Designing a minibinder for translation initiation factor IF-1

The target is bacterial translation initiation factor IF-1: MAKRRSGRAPSRRSADPETRAKREARVGSTKEAALELEGEVVEALPNTMFKIELDNGHEVLGHISGKMRKHYIRILPGDRVTVELSPYDLTRGRITYRYK

The starting design is a 92-residue minibinder: SEEGRRLLEEIIKELDKFKNEILKNVKKEEDKEIVRGNFEFFIATSAFLIKKGKLKLAEEILELAREFNEEKIFTLDAKTDFIVEFFKIIKQ

Folding the sequences together gives this model.
Amino acid sequence: MAKRRSGRAPSRRSADPETRAKREARVGSTKEAALELEGEVVEALPNTMFKIELDNGHEVLGHISGKMRKHYIRILPGDRVTVELSPYDLTRGRITYRYK
Amino acid sequence: SEEGRRLLEEIIKELDKFKNEILKNVKKEEDKEIVRGNFEFFIATSAFLIKKGKLKLAEEILELAREFNEEKIFTLDAKTDFIVEFFKIIKQ
């Protein structure tokens, strides 16, 4: 069964390939970068979720991380936290650190 | 600043254009709410960067939004690709 194989690169997405390649090279040798932002806990919600106002003014829903759960870290309104945002839903994140 | 304000207006214009095109291709209301929330995040972050004087990064966001609008691929996969590139910009 003869079949021509398309070895074509993925479709072009950028009008400026040098800028795109430069960005990709900078990130490609490091581990996957999750976006972590700082914010303040505004409200505790049911099911161990928290409403957090990030420093950029955006509000997200956060779950406590498994690491923090293992260490019995308690989150209260007014606490300052670091949140790791989901790259698929930026209105949700994982609380990974509590200050003080 | 007036320069930062004009830059933010351009960013919002391009992001709203991209958002609205994506929403045309989204069926589930739950997915629409995720899209709207993501674009609120993009706008809030852009305003924050401008407020902090990081105009170069905000200009990169504007250019990214323009590139995606010019490519005319308005799917949830394109949104995910935009998120990845957005993260690369704001992380330096």

All structures and effects on binding described here are computed, and none has been tested experimentally.

What does Q92E do at the binder's C-terminus? Computed binding stays about level. Q92 has no stable contact with the target, and the glutamate only grazes target R5, so the opposite charges seem to offer little. The binder shifts and its N38 gains a hydrogen bond to the backbone of target Y88, but the starting design remains the best design so far.

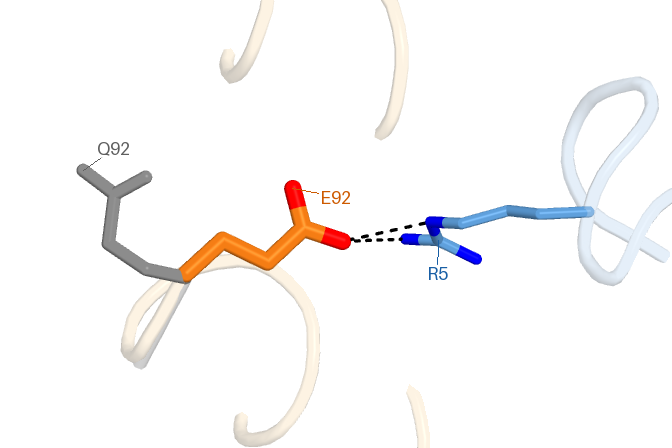
Q92E near target R5, with the old binder overlaid on the new pose, the old side chain in gray, the new one in orange and the target in blue. Here and below, any dashes link polar atoms that lie close in one sampled model; the text follows the consensus of the predictions, so the two can differ.

How does A44K+T80V fare? This variant outperforms the starting design in silico, and both mutations are carried forward. In helix 2, A44 brushes target N56 and H58, and the longer lysine extends that light contact to G57. In helix 4, valine rests against target Y88 just as threonine does, though a methyl in place of a hydroxyl may suit the aromatic ring better. As the pose shifts, binder E85 forms a salt bridge with target R26, while binder F87 leaves target L90. Since the mutations arrive together, neither can take the credit alone.

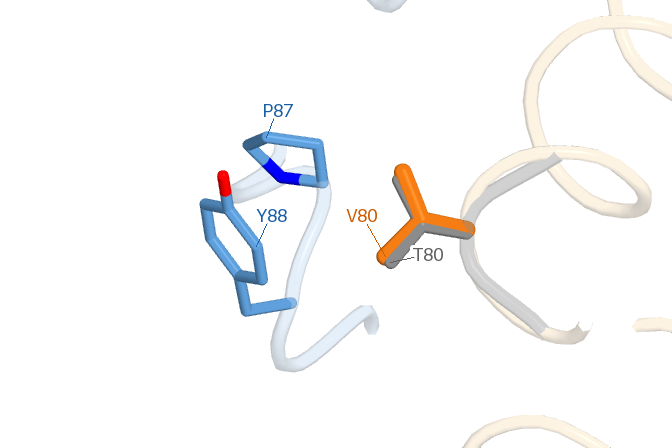
T80V beside target P87 and Y88, with the old binder overlaid on the new pose.

What happens with K72G+F87M? Computed binding goes down, and the pair is dropped. Loop position 72 makes no lasting target contact with either residue. In helix 4, methionine lies against target A34, L35 and L37, as the phenylalanine does. Binder K91 gains packing with target A34, while binder K79 loses its hydrogen bond to the backbone of target Y88. A more flexible loop or a poorer fit without the ring could be responsible, but this variant cannot separate them.

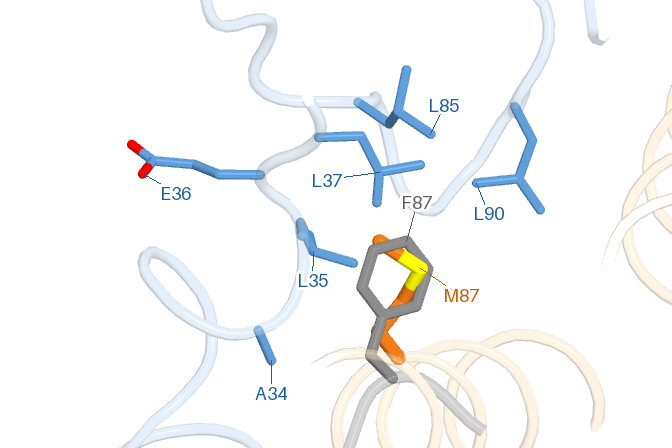
F87M among target A34, L35, E36, L37, L85 and L90.

Does I83T, in helix 4, change the prediction? The variant is predicted to bind far more tightly and becomes the best design so far. Both isoleucine and threonine sit against target P87 and L90, so the contact changes lie elsewhere. The binder repositions, its E40 packs against and hydrogen-bonds to target H58, and its K44 bonds to the backbone of target G57. In exchange, binder E85 loses its salt bridge to target R26, binder F87 leaves target L37, and binder K91 loses a backbone hydrogen bond to target E36. The smaller side chain plausibly lets the helices settle into a better overall fit.

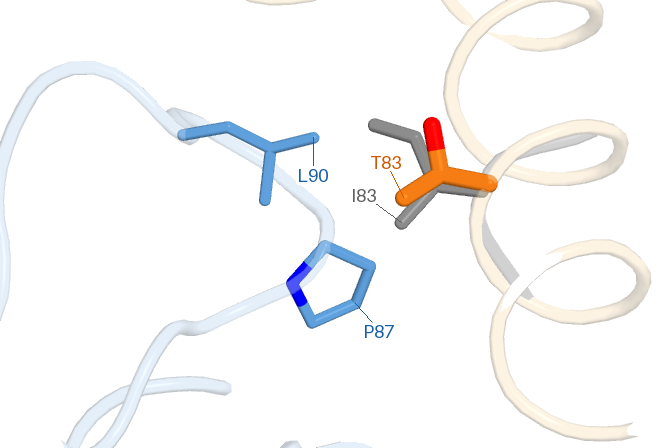
I83T against target P87 and L90, with the old binder overlaid on the new pose.

How does L57K+E70P compare? It scores below the best design so far and is set aside. Both positions are in helix 3, and neither steadily touches the target before or after. Even so, the pose moves and binder E40 loses its hydrogen bond to target H58. Proline lacks the backbone NH that helices use for hydrogen bonding, and lysine is a poor substitute for a hydrophobic leucine, so either might disturb the binder's own fold.

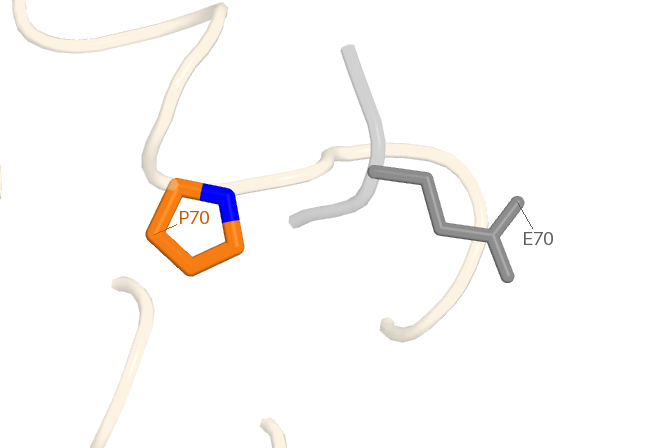
E70P with the old binder overlaid on the new pose and no target residue close enough to draw.

What about D16E in helix 1? Computed binding is essentially unchanged, so D16 stays. The mutation keeps the negative charge and adds a methylene at a position that does not engage the target. Binder E40 stops packing against target H58, at no evident cost.

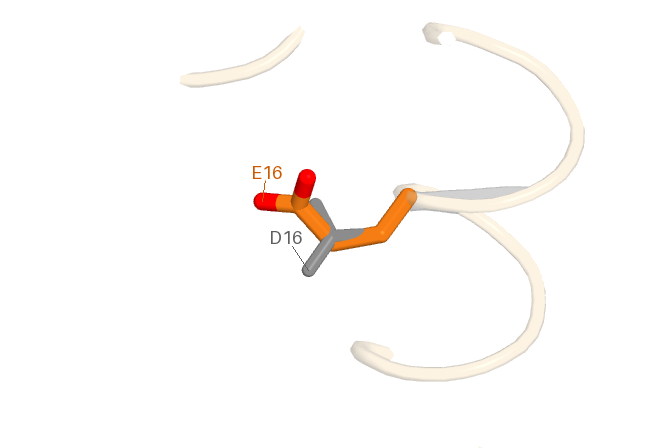
D16E with the old binder overlaid on the new pose and no target residue in drawing range.

Where does A58I+K79L land? It scores about level with the best design so far and is not kept. Binder position 58, in helix 3, has no consistent target partner as alanine or isoleucine. In helix 4, K79 hydrogen-bonds to the backbone of target Y88, whereas leucine makes no stable contact. That bond therefore looks dispensable, unless A58I compensates for its loss.

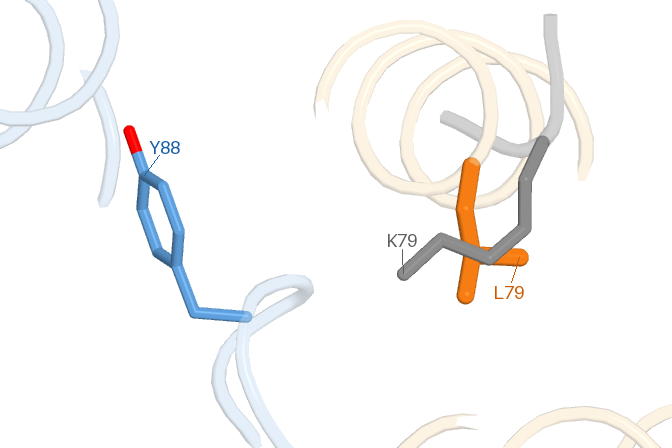
K79L shown with target Y88.

What is the effect of F74Y? The predicted binding is much the same, and F74 is retained. Tyrosine adds a hydroxyl to this loop residue's ring, but neither version holds a contact with the target. The pose shifts without giving the new polar group a target partner.

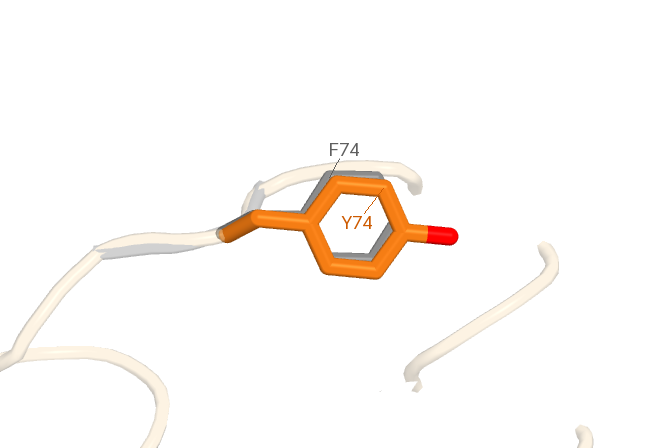
F74Y with the old binder overlaid on the new pose and no target residue near enough to show.

How does the design respond to F42M+E85Y? Computed binding falls sharply, and both mutations are discarded. In helix 2, F42 packs against target L90, a contact that methionine fails to keep. In helix 4, E85 only skims target R5, while tyrosine lies against target R23, E24, V27 and T30 and hydrogen-bonds to E24. In the shifted pose, binder E67 and E71 form salt bridges with target R26 and R23 respectively, and binder F68 also meets R23. Meanwhile, binder E40 loses its hold on target H58, and binder K44 its bond to target G57. A broad new patch apparently cannot repay what helix 2 gives up, though the blame cannot be assigned to one mutation.

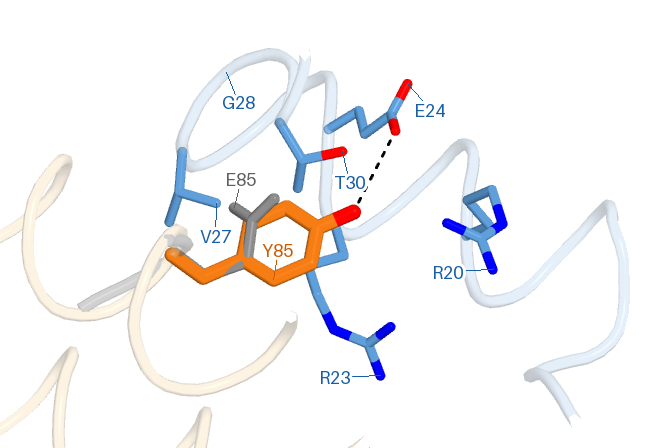
E85Y with target R20, R23, E24, V27, G28 and T30, the old binder overlaid on the new pose.

What comes of F41L+K91M? The variant is far inferior by the score and goes no further. F41, in helix 2, spans target L37, H58, L85 and L90, but the smaller leucine reaches only H58 and L90. K91, in helix 4, bonds to the backbone of target A34 and leans on target L35, and methionine does neither. The binder moves, separating its E40 from target H58 and its F87 from target S86. Poorer coverage of the target's leucines and the lost backbone bond are both plausible causes.

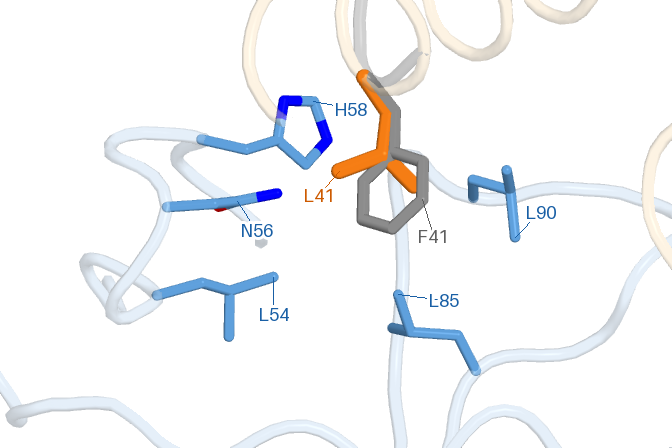
F41L with target L54, N56, H58, L85 and L90, the old binder overlaid on the new pose.

What does F87R do in helix 4? It performs about equally in silico, so F87 stays. The phenylalanine contacts target A34, L35, S86, P87 and L90. Arginine instead runs along target A33, A34 and L35 and hydrogen-bonds to the backbone of both alanines. Binder F41 picks up target L35 and L54, while binder I90 leaves L35, and the hydrogen bonds from binder E40 to target H58 and from binder K91 to target A34 disappear. With a nonpolar stem and a polar tip, arginine seems to make a roughly even trade.

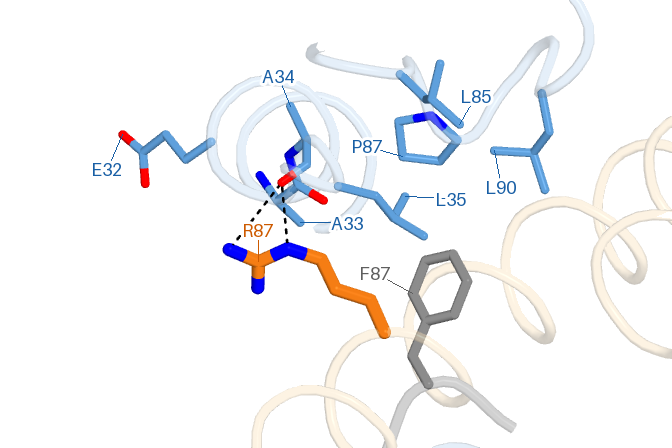
F87R among target E32, A33, A34, L35, L85, P87 and L90.

Does I73V make a difference? Computed binding holds steady, and the mutation is not adopted. This loop isoleucine lightly touches target P10 and S11, while the shorter valine packs against target S14. Exchanging contacts along this N-terminal stretch of the target appears to matter little.

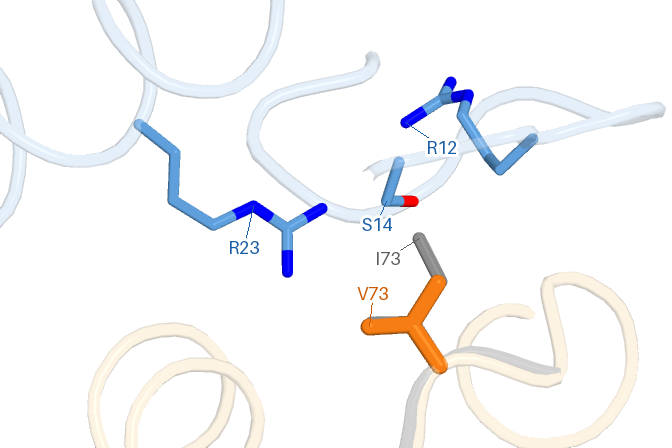
I73V near target R12, S14 and R23, with the old binder overlaid on the new pose.

How about A65V+K79M? It underperforms the best design so far in silico and is dropped. Position 65, in helix 3, has no steady target contact either way, and methionine at 79 gives up the lysine's bond to the backbone of target Y88. The pose shifts, pulling binder E40 off target H58 and binder V84 off target P87, while binder K91 gains a bond to the backbone of target E36. Because A58I+K79L loses the same Y88 bond without a penalty, that loss is an unlikely explanation by itself. The bulkier valine may disturb helix packing, but it is not tested alone.

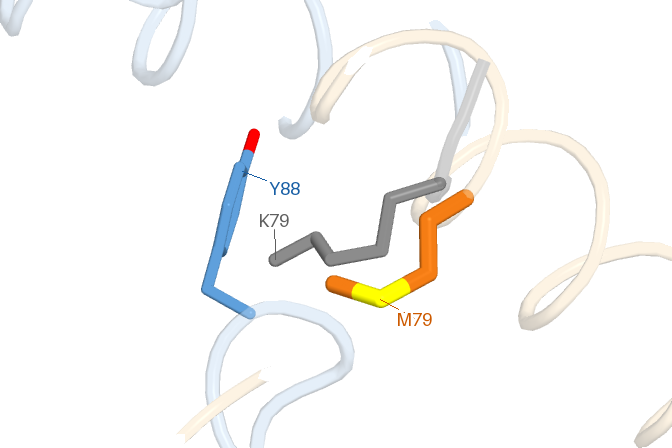
K79M shown with target Y88.

What follows from E33Y in helix 2? The variant scores far below the best design so far, and E33 is kept. The glutamate makes only glancing contact with target T91. With tyrosine there, the complex cannot be modeled reliably, so the contacts do not explain the drop.

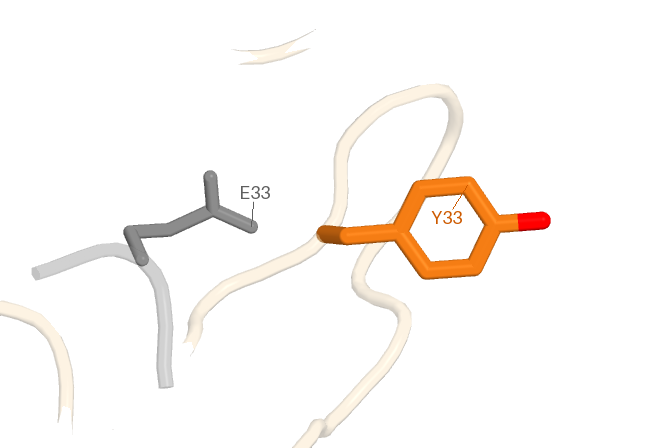
E33Y with the variant overlaid on the earlier design's pose and no target residue close enough to draw.

What if V80T+T83I restores the starting residues in helix 4? The variant is predicted to bind more weakly, so V80 and T83 remain. Position 80 still packs against target Y88, but isoleucine at 83 keeps only target L90 and loses P87. In the shifted pose, binder V84 also leaves P87, and binder E40 parts from target H58. New hydrogen bonds from binder N38 and K91 to the backbone of target Y88 and E36, respectively, apparently do not compensate. Although both positions change, the result agrees with the earlier gain from I83T alone.

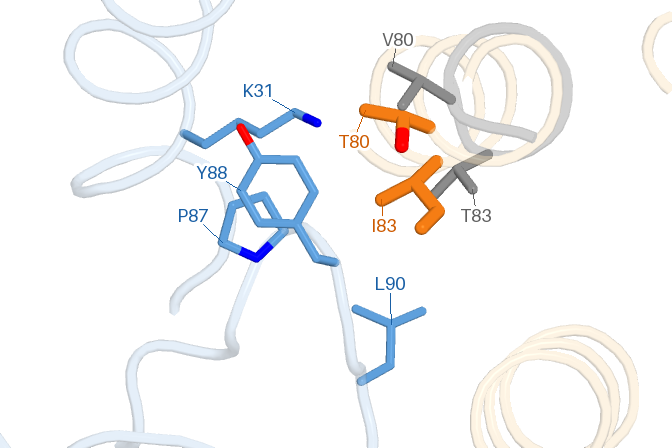
V80T+T83I with target K31, P87, Y88 and L90.

How does K17E in helix 1 perform? It scores about the same and is not carried forward. Neither side chain has a stable target contact, which may be why reversing the charge matters so little. The pose shifts, and binder E40 no longer packs against target H58.

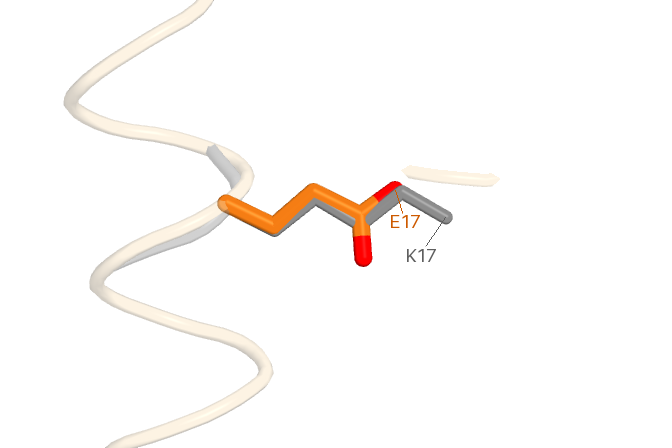
K17E with the old binder overlaid on the new pose and no target residue in drawing range.

The best design overall carries A44K+T80V+I83T. Its interface is modeled with confidence, and it is predicted to bind far more tightly than the starting design.

Its sequence is: SEEGRRLLEEIIKELDKFKNEILKNVKKEEDKEIVRGNFEFFIKTSAFLIKKGKLKLAEEILELAREFNEEKIFTLDAKVDFTVEFFKIIKQ

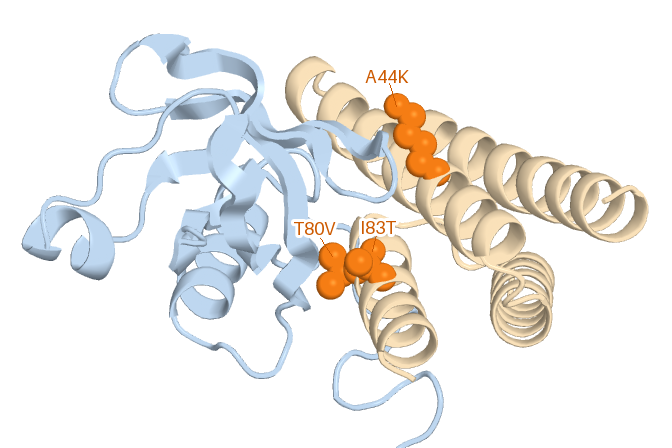
The whole final complex, with the target in pale blue, the binder in pale orange and the side chains changed by A44K+T80V+I83T as orange spheres.

For this target, the predictions favor a binder that covers the exposed leucines with hydrophobic side chains and places hydrogen bonds around them. On binder helix 2, that means aromatic F41 over target L37, H58, L85 and L90, with F42 also on L90. Nearby, polar binder residues N38, E40, K44 and T45 bond to the target's L90 backbone, H58, G57 backbone and N56, respectively. Binder I34 adds packing against target D89, and binder F48 against target D55 and N56.

On helix 4, the predictions favor the smaller threonine over isoleucine at position 83, facing target P87 and L90, and this is the only gain traced to a single mutation. Compact binder V80 and V84 meet target Y88 and P87, while binder F87, I90 and K91 cover the region around target A34 and L35. Position 87 accepts either an aromatic ring or an arginine that reaches the target backbone.

The predictions disfavor tyrosine at binder position 33, along with the paired mutations that remove the ring at 41 or 42, or introduce proline at 70, glycine at 72 or valine at 65. Changes at 16, 17, 73, 74 and 92 offer no computed gain. Contacts gained elsewhere on the target appear to be a poor exchange for keeping helix 2 seated across target H58 and L90.